User: The target is a coatomer beta subunit C-terminal domain-containing protein from Eumetazoa, possibly just one domain, and its site lies mostly on strands. The binder is a nanobody, numbered sequentially along its chain.

Target sequence: MIQFIILNLQLLSGFSDPVYAEAYVNVNQYDIVLDVLVVNQSSDTLQNLSLELSTVGDLKLVDKPTPLTLAPHDFTNIKATVKVTSTENGIIFSTIAYDVRGSTSDRLCVYLQDIRIDIMVS

Starting nanobody: QVQLQESGGGLVQAGGSLRLSCAASGTSFIVIIMGWYRQAPGKEREFVATIWRDGTPKYADSVKGRFTISRDNAKNTVYLQMNSLKPEDTAVYYCAVAVLGRGYSAYWGQGTQVTVSS

In silico complex, binder last:
């Protein structure tokens, strides 16, 4: 079983990081389970928080993670499953998108580092 | 699985001190975040303090300067030293942890009552 852990905390300039995320990638014979720890580092409630995934290569997203609400300083994990359709390598792109409760501002995004999947051995 | 053992709550006079402890036990996990949250009757649960695996603490404004969070990595235990307690600190205090084992998981303790009398 080949595993990466990829941490990406790249947030907007000029402010503390309001959302922290790190990912654990568990590769098995047929599936990749992407498990993302998400922490609301702000004093605001984050609404419609979603893990947005897209894939390149012989990878297929099985399900979309359900959006959630994350209270100030609360944390949760979000799981997504990606099917491995061949032995070729692939890339998973991910972002975390959310609204701030009580704000009329546009939806915000945090871009996570690409996850490169090396499916050579099992 | 991870199990949490909380201790240290009780009744104390205003201006007094208490020390809460929460030990995380189980197999094959790394603690990422440990923290304390509290819920007073009729209120939403609120953040008190967290400490990250690198030792970085964070505090709610209402407790800064009075409460100190710390952790013992060898024992996977988090402590909350609560000084200069006020009646407004009266609440059930919950330990919460985020761990990485076979994936991420979040666990909450059963809660311990802290009562500050005037």
């Amino acid at each position: 079983m080949i595993q990466f852990i990829i941490l990406n905390l790249q947030l907007l300039s000029g402010f503390s990081d309001p959302v922290y995320a790190e990912a654990y990638v568990n590769v098995n014979q047929y599936d990749i389970v992407l498990d993302v720890l998400v922490v609301n580092q702000s004093s605001d409630t984050l609404q419609n928080l979603s893990l947005e995934l897209s894939t390149v290569g012989d990878l297929k997203l099985v399900d979309k993670p359900t959006p959630l609400t994350l209270a100030p300083h609360d944390f949760t994990n979000i799981k997504a499953t990606v099917k491995v359709t061949s032995t070729e390598n692939g890339i998973i792109f991910s972002t975390i998108a959310y609204d701030v409760r009580g704000s009329t501002s546009d939806r915000l995004c945090v871009y996570l580092q690409d996850i490169r999947i090396d499916i050579m051995v099992s | 699985q991870v199990q949490l053992q909380e201790s240290g709550g009780g009744l104390v006079q205003a201006g007094g001190s208490l020390r809460l402890s929460c030990a995380a036990s189980g197999t094959s996990f790394i603690v990422i975040i440990m923290g304390w949250y509290r819920q007073a009757p009729g209120k939403e649960r609120e953040f008190v303090a967290t400490i990250w695996r690198d030792g970085t603490p964070k505090y709610a404004d209402s407790v800064k300067g009075r409460f100190t969070i710390s952790r013992d990595n060898a024992k996977n235990t988090v402590y909350l030293q609560m000084n200069s307690l006020k009646p407004e600190d009266t609440a059930v205090y919950y330990c919460a942890v985020a761990v990485l084992g076979r994936g991420y998981s979040a666990y909450w303790g059963q809660g311990t009552q802290v009562t500050v009398s005037s």

How do they meet?

Reply: Every structure and outcome here is computed, not measured. The binder's CDR3 contributes Tyr104, lying across target Glu22, Tyr24, Asp35 and their neighbors. Binder Ile32, Ile33 and Ala98 cover target Leu37 and Phe75. In CDR2, Trp52 meets target Tyr20 and Val39, while Arg53 forms a salt bridge with target Glu22.

User: Would R102K+G103L leave the nanobody binding any differently?

Reply: Yes, more weakly, by prediction. In CDR3, Lys102 keeps only a faint touch on target Asn26, losing arginine's brush with Tyr24. Leu103 presses against target Asp35, which glycine only grazes. A greasy group beside a carboxylate may be unfavorable, but neither substitution is isolated.

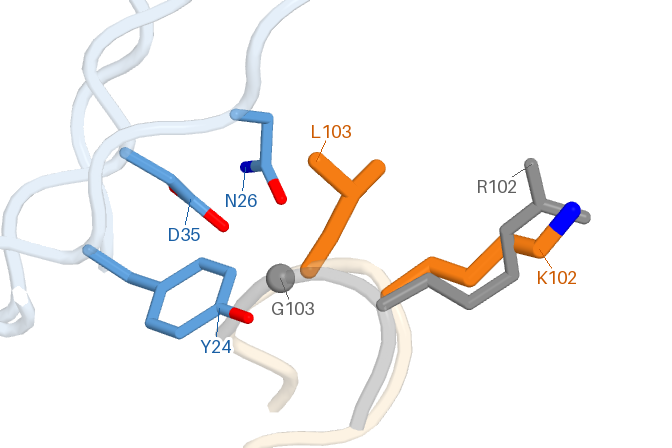
R102K+G103L near target Tyr24, Asn26 and Asp35, with old side chains gray, new ones orange and target residues blue. These views use one predicted model apiece and draw its polar contacts as dashes; only those that persist from model to model count as bonds in the text.

User: Does I30P+I33L+A106P lose or gain affinity?

Reply: It gains predicted affinity and becomes the best design so far. In CDR1, Leu33 keeps target Phe75 and adds Val39, while position 30 still has no steady partner. Pro106 meets Phe75 as alanine does. The pose shifts: binder Phe29 reaches target Tyr24, and Leu100 takes over target Glu22 and Ala23 from Tyr104. Better hydrophobic fit and stiffer loops could both contribute.

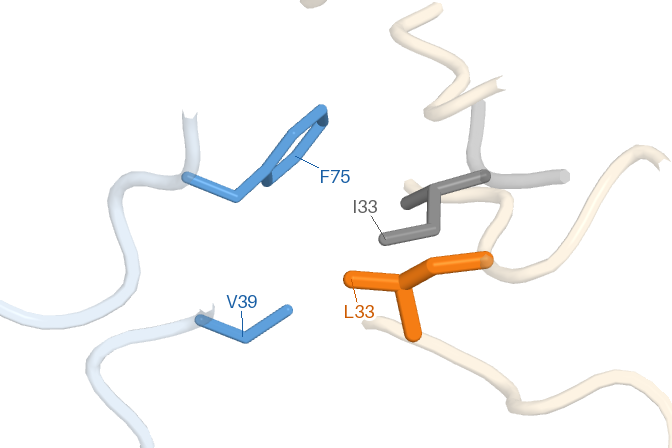
I33L beside target Val39 and Phe75.

User: How would K58E+S105G change that design's interaction?

Reply: It is predicted to strengthen it, so both carry forward. Lys58 in CDR2 hydrogen-bonds to the backbone of target Gln41 and rests against His73; glutamate only skims them. Gly105 trades serine's contacts with target Phe75 and Asn77 for a backbone hydrogen bond to Thr76. The lost contacts don't explain a gain, though glycine may let CDR3 settle better.

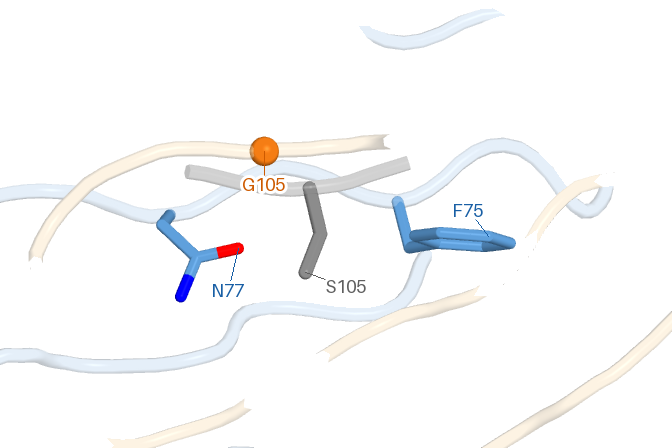
S105G near target Phe75 and Asn77.

User: Would D54I+L100R+P106M bind differently from the best design so far?

Reply: Yes, more weakly in the model. Position 54 stays out of contact. Leu100 spans target Leu9, Glu22, Ala23, Tyr24, Asp35 and Leu37; arginine keeps Tyr24 and forms a salt bridge with Glu22. Met106 adds target Leu37 and Asn77, but the pose shifts and binder Phe29, Ile32 and Arg53 lose partners. The new charge pair seemingly cannot repay the lost packing.

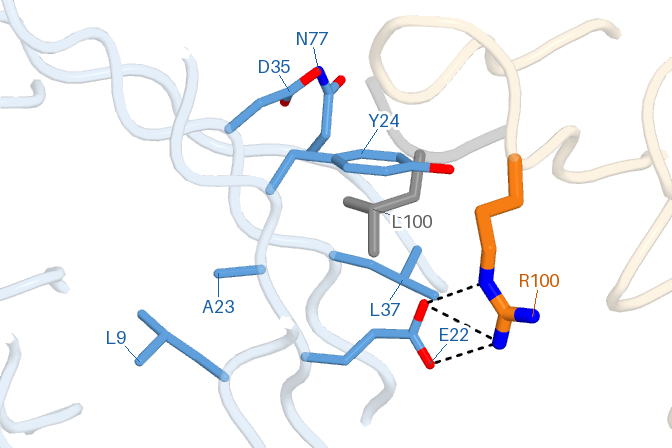
L100R among target Leu9, Glu22, Tyr24, Asp35 and Leu37.

User: Does P106H lose or gain affinity?

Reply: It loses a great deal of predicted affinity. Pro106 nestles against target Phe75 and Thr76, while the histidine variant has no reliable placement. A compact, rigid ring probably suits this spot better than a larger polar one.

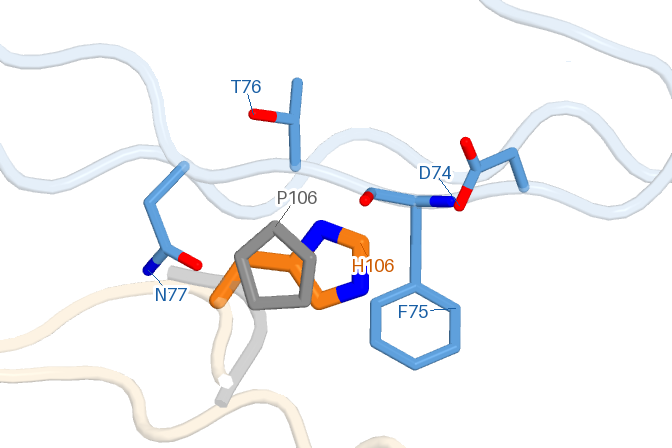
P106H beside target Phe75 and Thr76.

User: How would I32F change the interaction?

Reply: The prediction is a severe weakening. Ile32 in CDR1 leans on target Leu37. Phenylalanine is also hydrophobic, yet the binding arrangement becomes uncertain, perhaps because its broad ring does not fit.

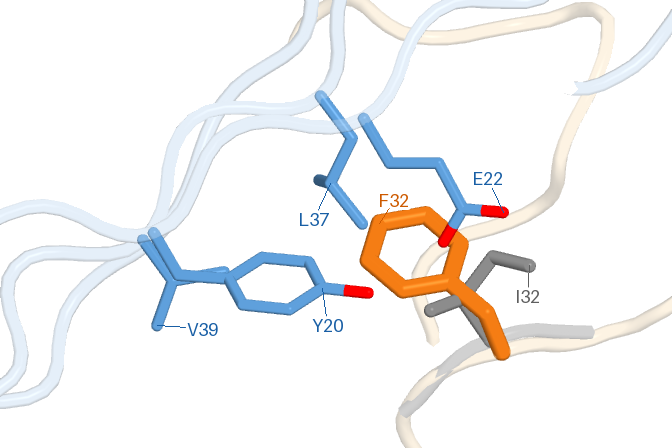
I32F laid onto the earlier pose, near target Tyr20, Glu22, Leu37 and Val39.

User: Would W52S+L100T+P106S bind any differently?

Reply: Yes, far more weakly by prediction, with no trustworthy pose. Trp52 covers target Phe15, Tyr20 and Val39, Leu100 the patch around Tyr24, and Pro106 target Phe75 and Thr76. Small polar replacements presumably remove too much hydrophobic surface, though their shares are unknown.

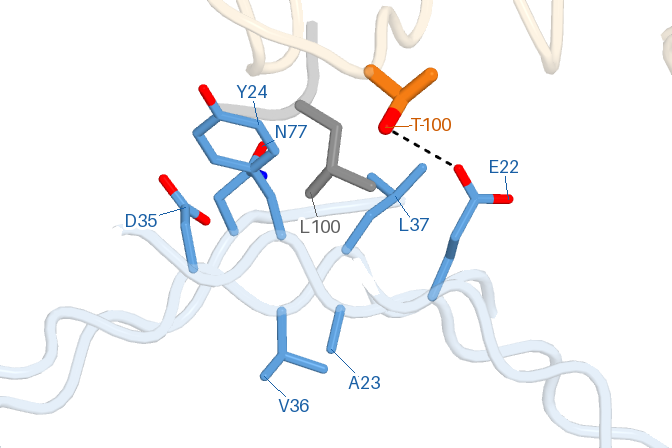
L100T near target Glu22, Tyr24, Asp35 and Leu37.

User: Does A98I lose or gain affinity?

Reply: It loses heavily in the prediction, and its position on the target is unresolved. The methyl of Ala98 in CDR3 sits against target Leu37 and Phe75, probably with no room for a branched side chain.

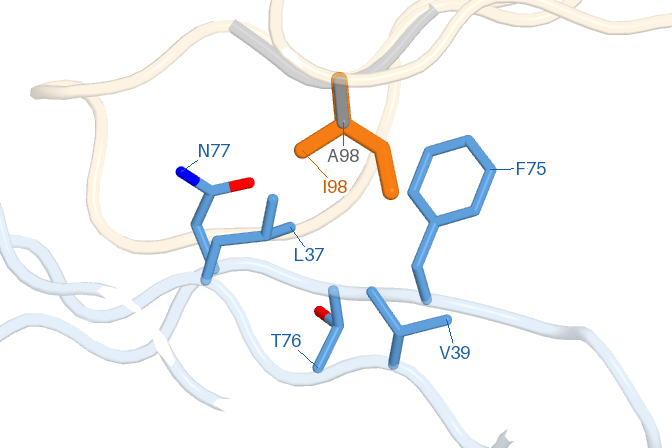
A98I laid onto the earlier pose, near target Leu37 and Phe75.

User: How would L33I+G105S change the interaction?

Reply: It is expected to weaken it greatly, leaving no dependable pose. Leu33 contacts target Val39 and Phe75, and Gly105 bonds to Thr76. Both replacements are starting residues, which suggests that the shifted fit relies on leucine's shape, glycine's freedom or both.

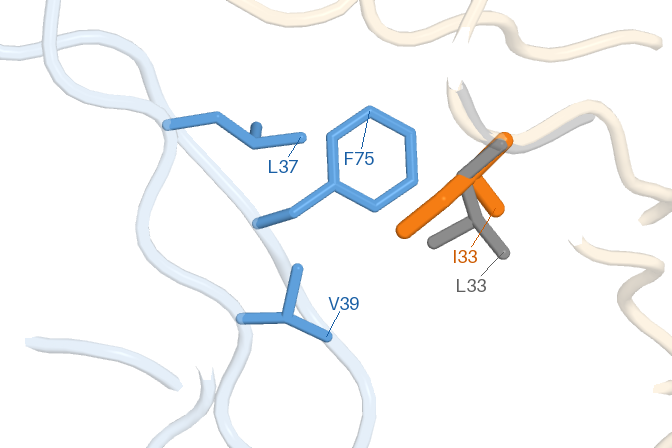
L33I laid onto the earlier pose, near target Leu37, Val39 and Phe75.

User: Would G101A bind any differently?

Reply: Yes, much more weakly in the model. The backbone of Gly101 hydrogen-bonds to target Asp35, which alanine merely brushes. Binder Ala96 gains target Phe75, but Leu100 loses Asp35 and Val99 loses its backbone bond to target Asn77. One methyl apparently disturbs this stretch of CDR3.

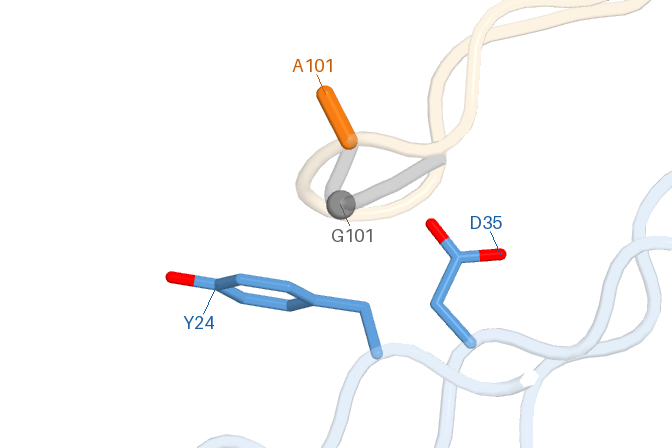
G101A near target Tyr24 and Asp35.

User: Does R102G+P106A lose or gain affinity?

Reply: It suffers a large predicted loss. Gly102 drops arginine's backbone bond to target Asp35, and Ala106 keeps target Phe75 but not Thr76. Binder Phe29, Val99 and Leu100 also lose contacts, although Ala96 gains Phe75. Both substitutions add flexibility, which may loosen CDR3.

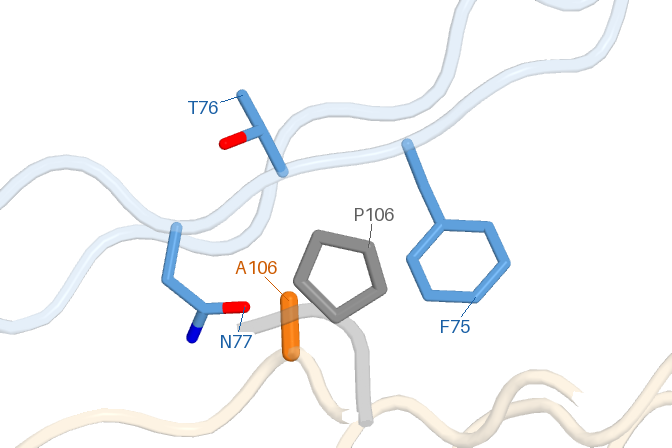
P106A beside target Phe75, Thr76 and Asn77.

User: How would D54E+A98L+Y104N change the interaction?

Reply: It would weaken it sharply, by prediction, and the pose is in doubt. Asp54 has no steady partner, and Tyr104 by now only skims target Asp35 and Asn77. Crowding target Leu37 and Phe75 with Leu98 is the likeliest cause, echoing A98I, but is not isolated.

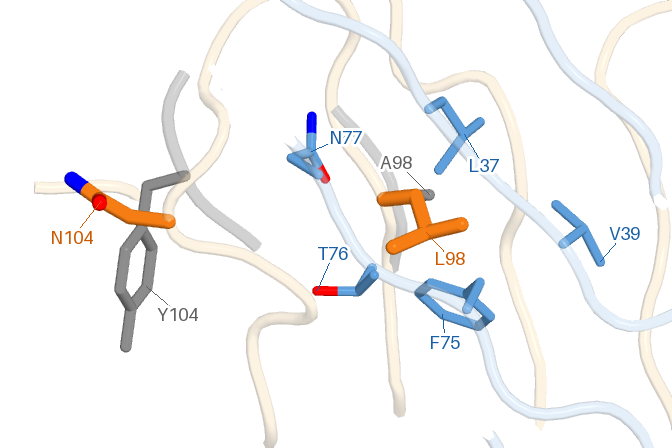
A98L+Y104N laid onto the earlier pose, near target Leu37, Phe75 and Asn77.

User: Would I32T+L100D+G105R bind any differently?

Reply: Yes, far more weakly as modelled, with no convincing placement. Threonine makes the contact with target Leu37 more polar, aspartate brings negative charge toward target Glu22 and Asp35, and arginine adds bulk where glycine bonds to target Thr76. Any of these could be responsible.

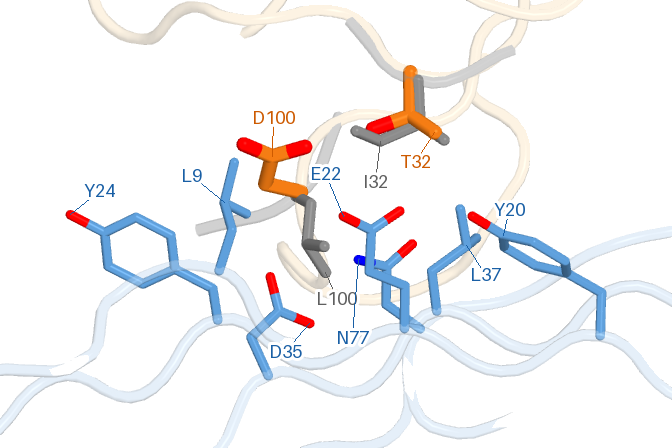
I32T+L100D laid onto the earlier pose, near target Glu22, Tyr24, Asp35 and Leu37.

User: Does R102T lose or gain affinity?

Reply: It gains predicted affinity and becomes the best design so far. Both residues bond to target Asp35 through their backbone, so the contacts don't explain the gain. Threonine's short, branched side chain may steady the loop.

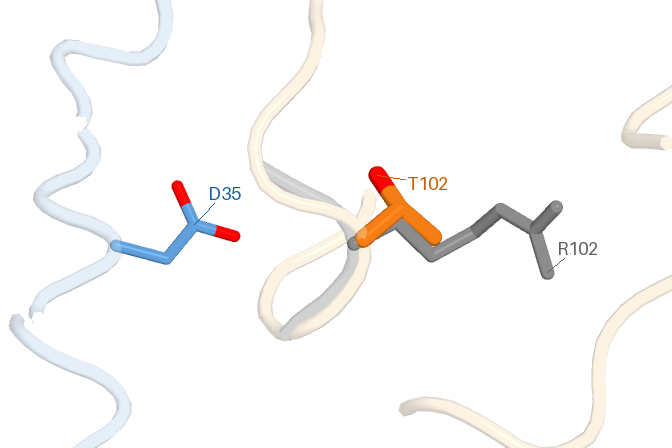
R102T beside target Asp35.

User: How would L33M+Y104S change the interaction?

Reply: It is predicted to weaken it. Met33 keeps target Val39 and Phe75, and Ser104 grazes target Asp35 and Asn77 as tyrosine does. However, binder Gly105 loses its bond to target Thr76. Either substitution might unsettle the neighboring backbone.

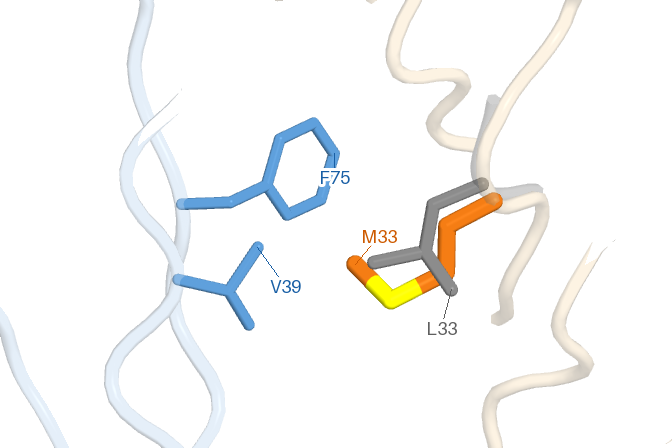
L33M beside target Val39 and Phe75.

User: Would G103K bind any differently?

Reply: Yes, more weakly in the prediction. Binder positions 102 and 103 switch their backbone bonds from target Asp35 to Lys79. Leu100 gains target Val36, but it and Pro30 lose target Leu9. A side chain here seems to pull the loop from its favored path.

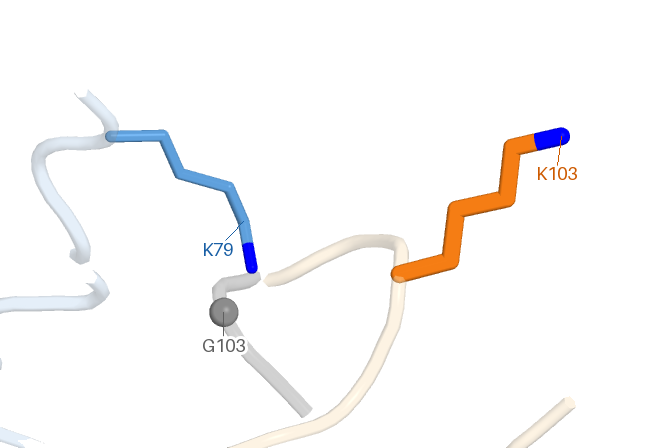
G103K near target Lys79, with the old binder laid onto the new pose.

User: Does D54G lose or gain affinity?

Reply: Neither, by prediction, so Asp54 stays. This CDR2 position has no lasting target contact with either residue, which probably explains the indifference.

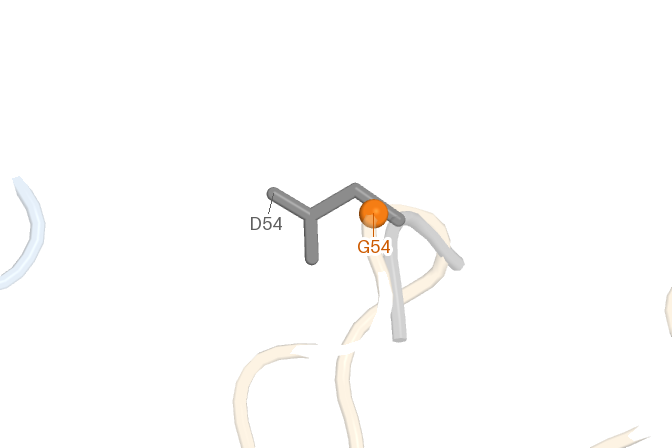
D54G, with no target residue close enough to be drawn.

User: How would I32R+V99T change the interaction?

Reply: It would weaken it, in the model. Arg32 keeps target Leu37 and adds a salt bridge to Glu22, while Thr99 retains the backbone bond to target Asn77. Yet binder Pro30 and Leu100 lose target Leu9, and Trp52 loses Phe15. Again a salt bridge appears not to offset lost packing.

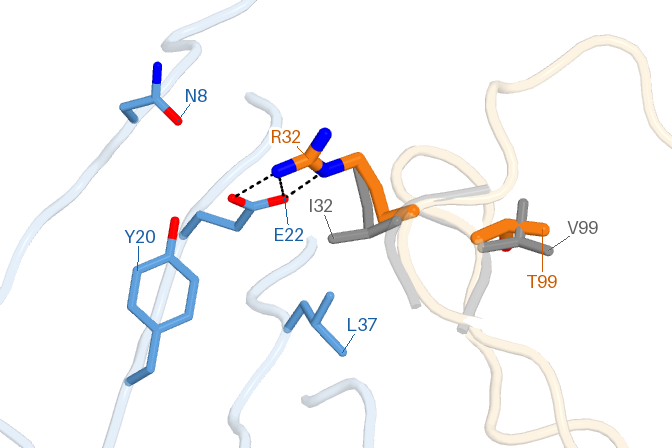
I32R+V99T near target Tyr20, Glu22 and Leu37.

User: Would V31I+I32P+E58K bind any differently?

Reply: No, predicted binding is essentially unchanged, and none carries forward. Position 31 stays out of contact, Pro32 keeps target Leu37, and Lys58 only brushes target Gln41. Binder Pro30 gains target Tyr24 as Leu100 loses Ala23. Compact proline can apparently stand in for isoleucine, at least in this combination.

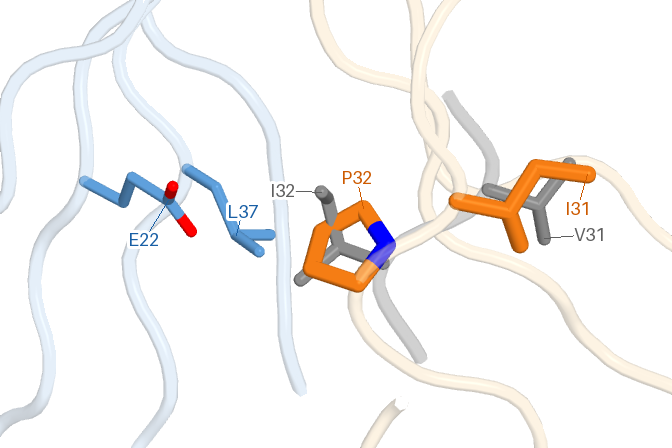
V31I+I32P near target Glu22 and Leu37.

User: Which design comes out best overall?

Reply: The one carrying I30P+I33L+K58E+R102T+S105G+A106P. It is predicted to bind far better than the start, with a confidently modelled interface.

Final sequence: QVQLQESGGGLVQAGGSLRLSCAASGTSFPVILMGWYRQAPGKEREFVATIWRDGTPEYADSVKGRFTISRDNAKNTVYLQMNSLKPEDTAVYYCAVAVLGTGYGPYWGQGTQVTVSS

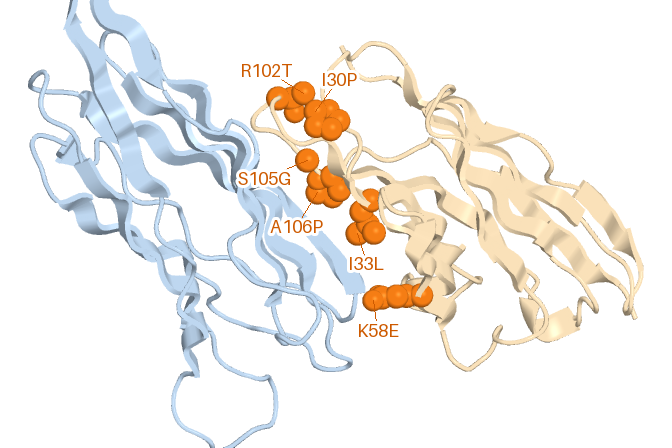
The final complex, with the target pale blue, the binder pale orange and side chains differing from the start as orange spheres.

User: What does this target want from a binder?

Reply: The predictions favor closely fitted hydrophobic side chains over target Leu37, Val39 and Phe75: a compact residue at binder position 32, leucine at 33, alanine at 98 and proline at 106. Binder Leu100 covers the patch around target Tyr24, flanked by Phe29 and Pro30, while Trp52 covers target Phe15, Tyr20 and Val39. Framework Tyr37 and Phe47 hold target His73.

They also favor a CDR3 that binds through its backbone, with Gly101, Thr102 and Gly103 at target Asp35, Val99 at Asn77 and Gly105 at Thr76. Binder position 54 looks tolerant.

The changes to avoid are side chains at 101 or 103, extra bulk at 98 or 106, and phenylalanine at 32. Variants that make Leu100 polar or trade packing for a salt bridge to target Glu22 are also disfavored, though that evidence comes only from combined substitutions.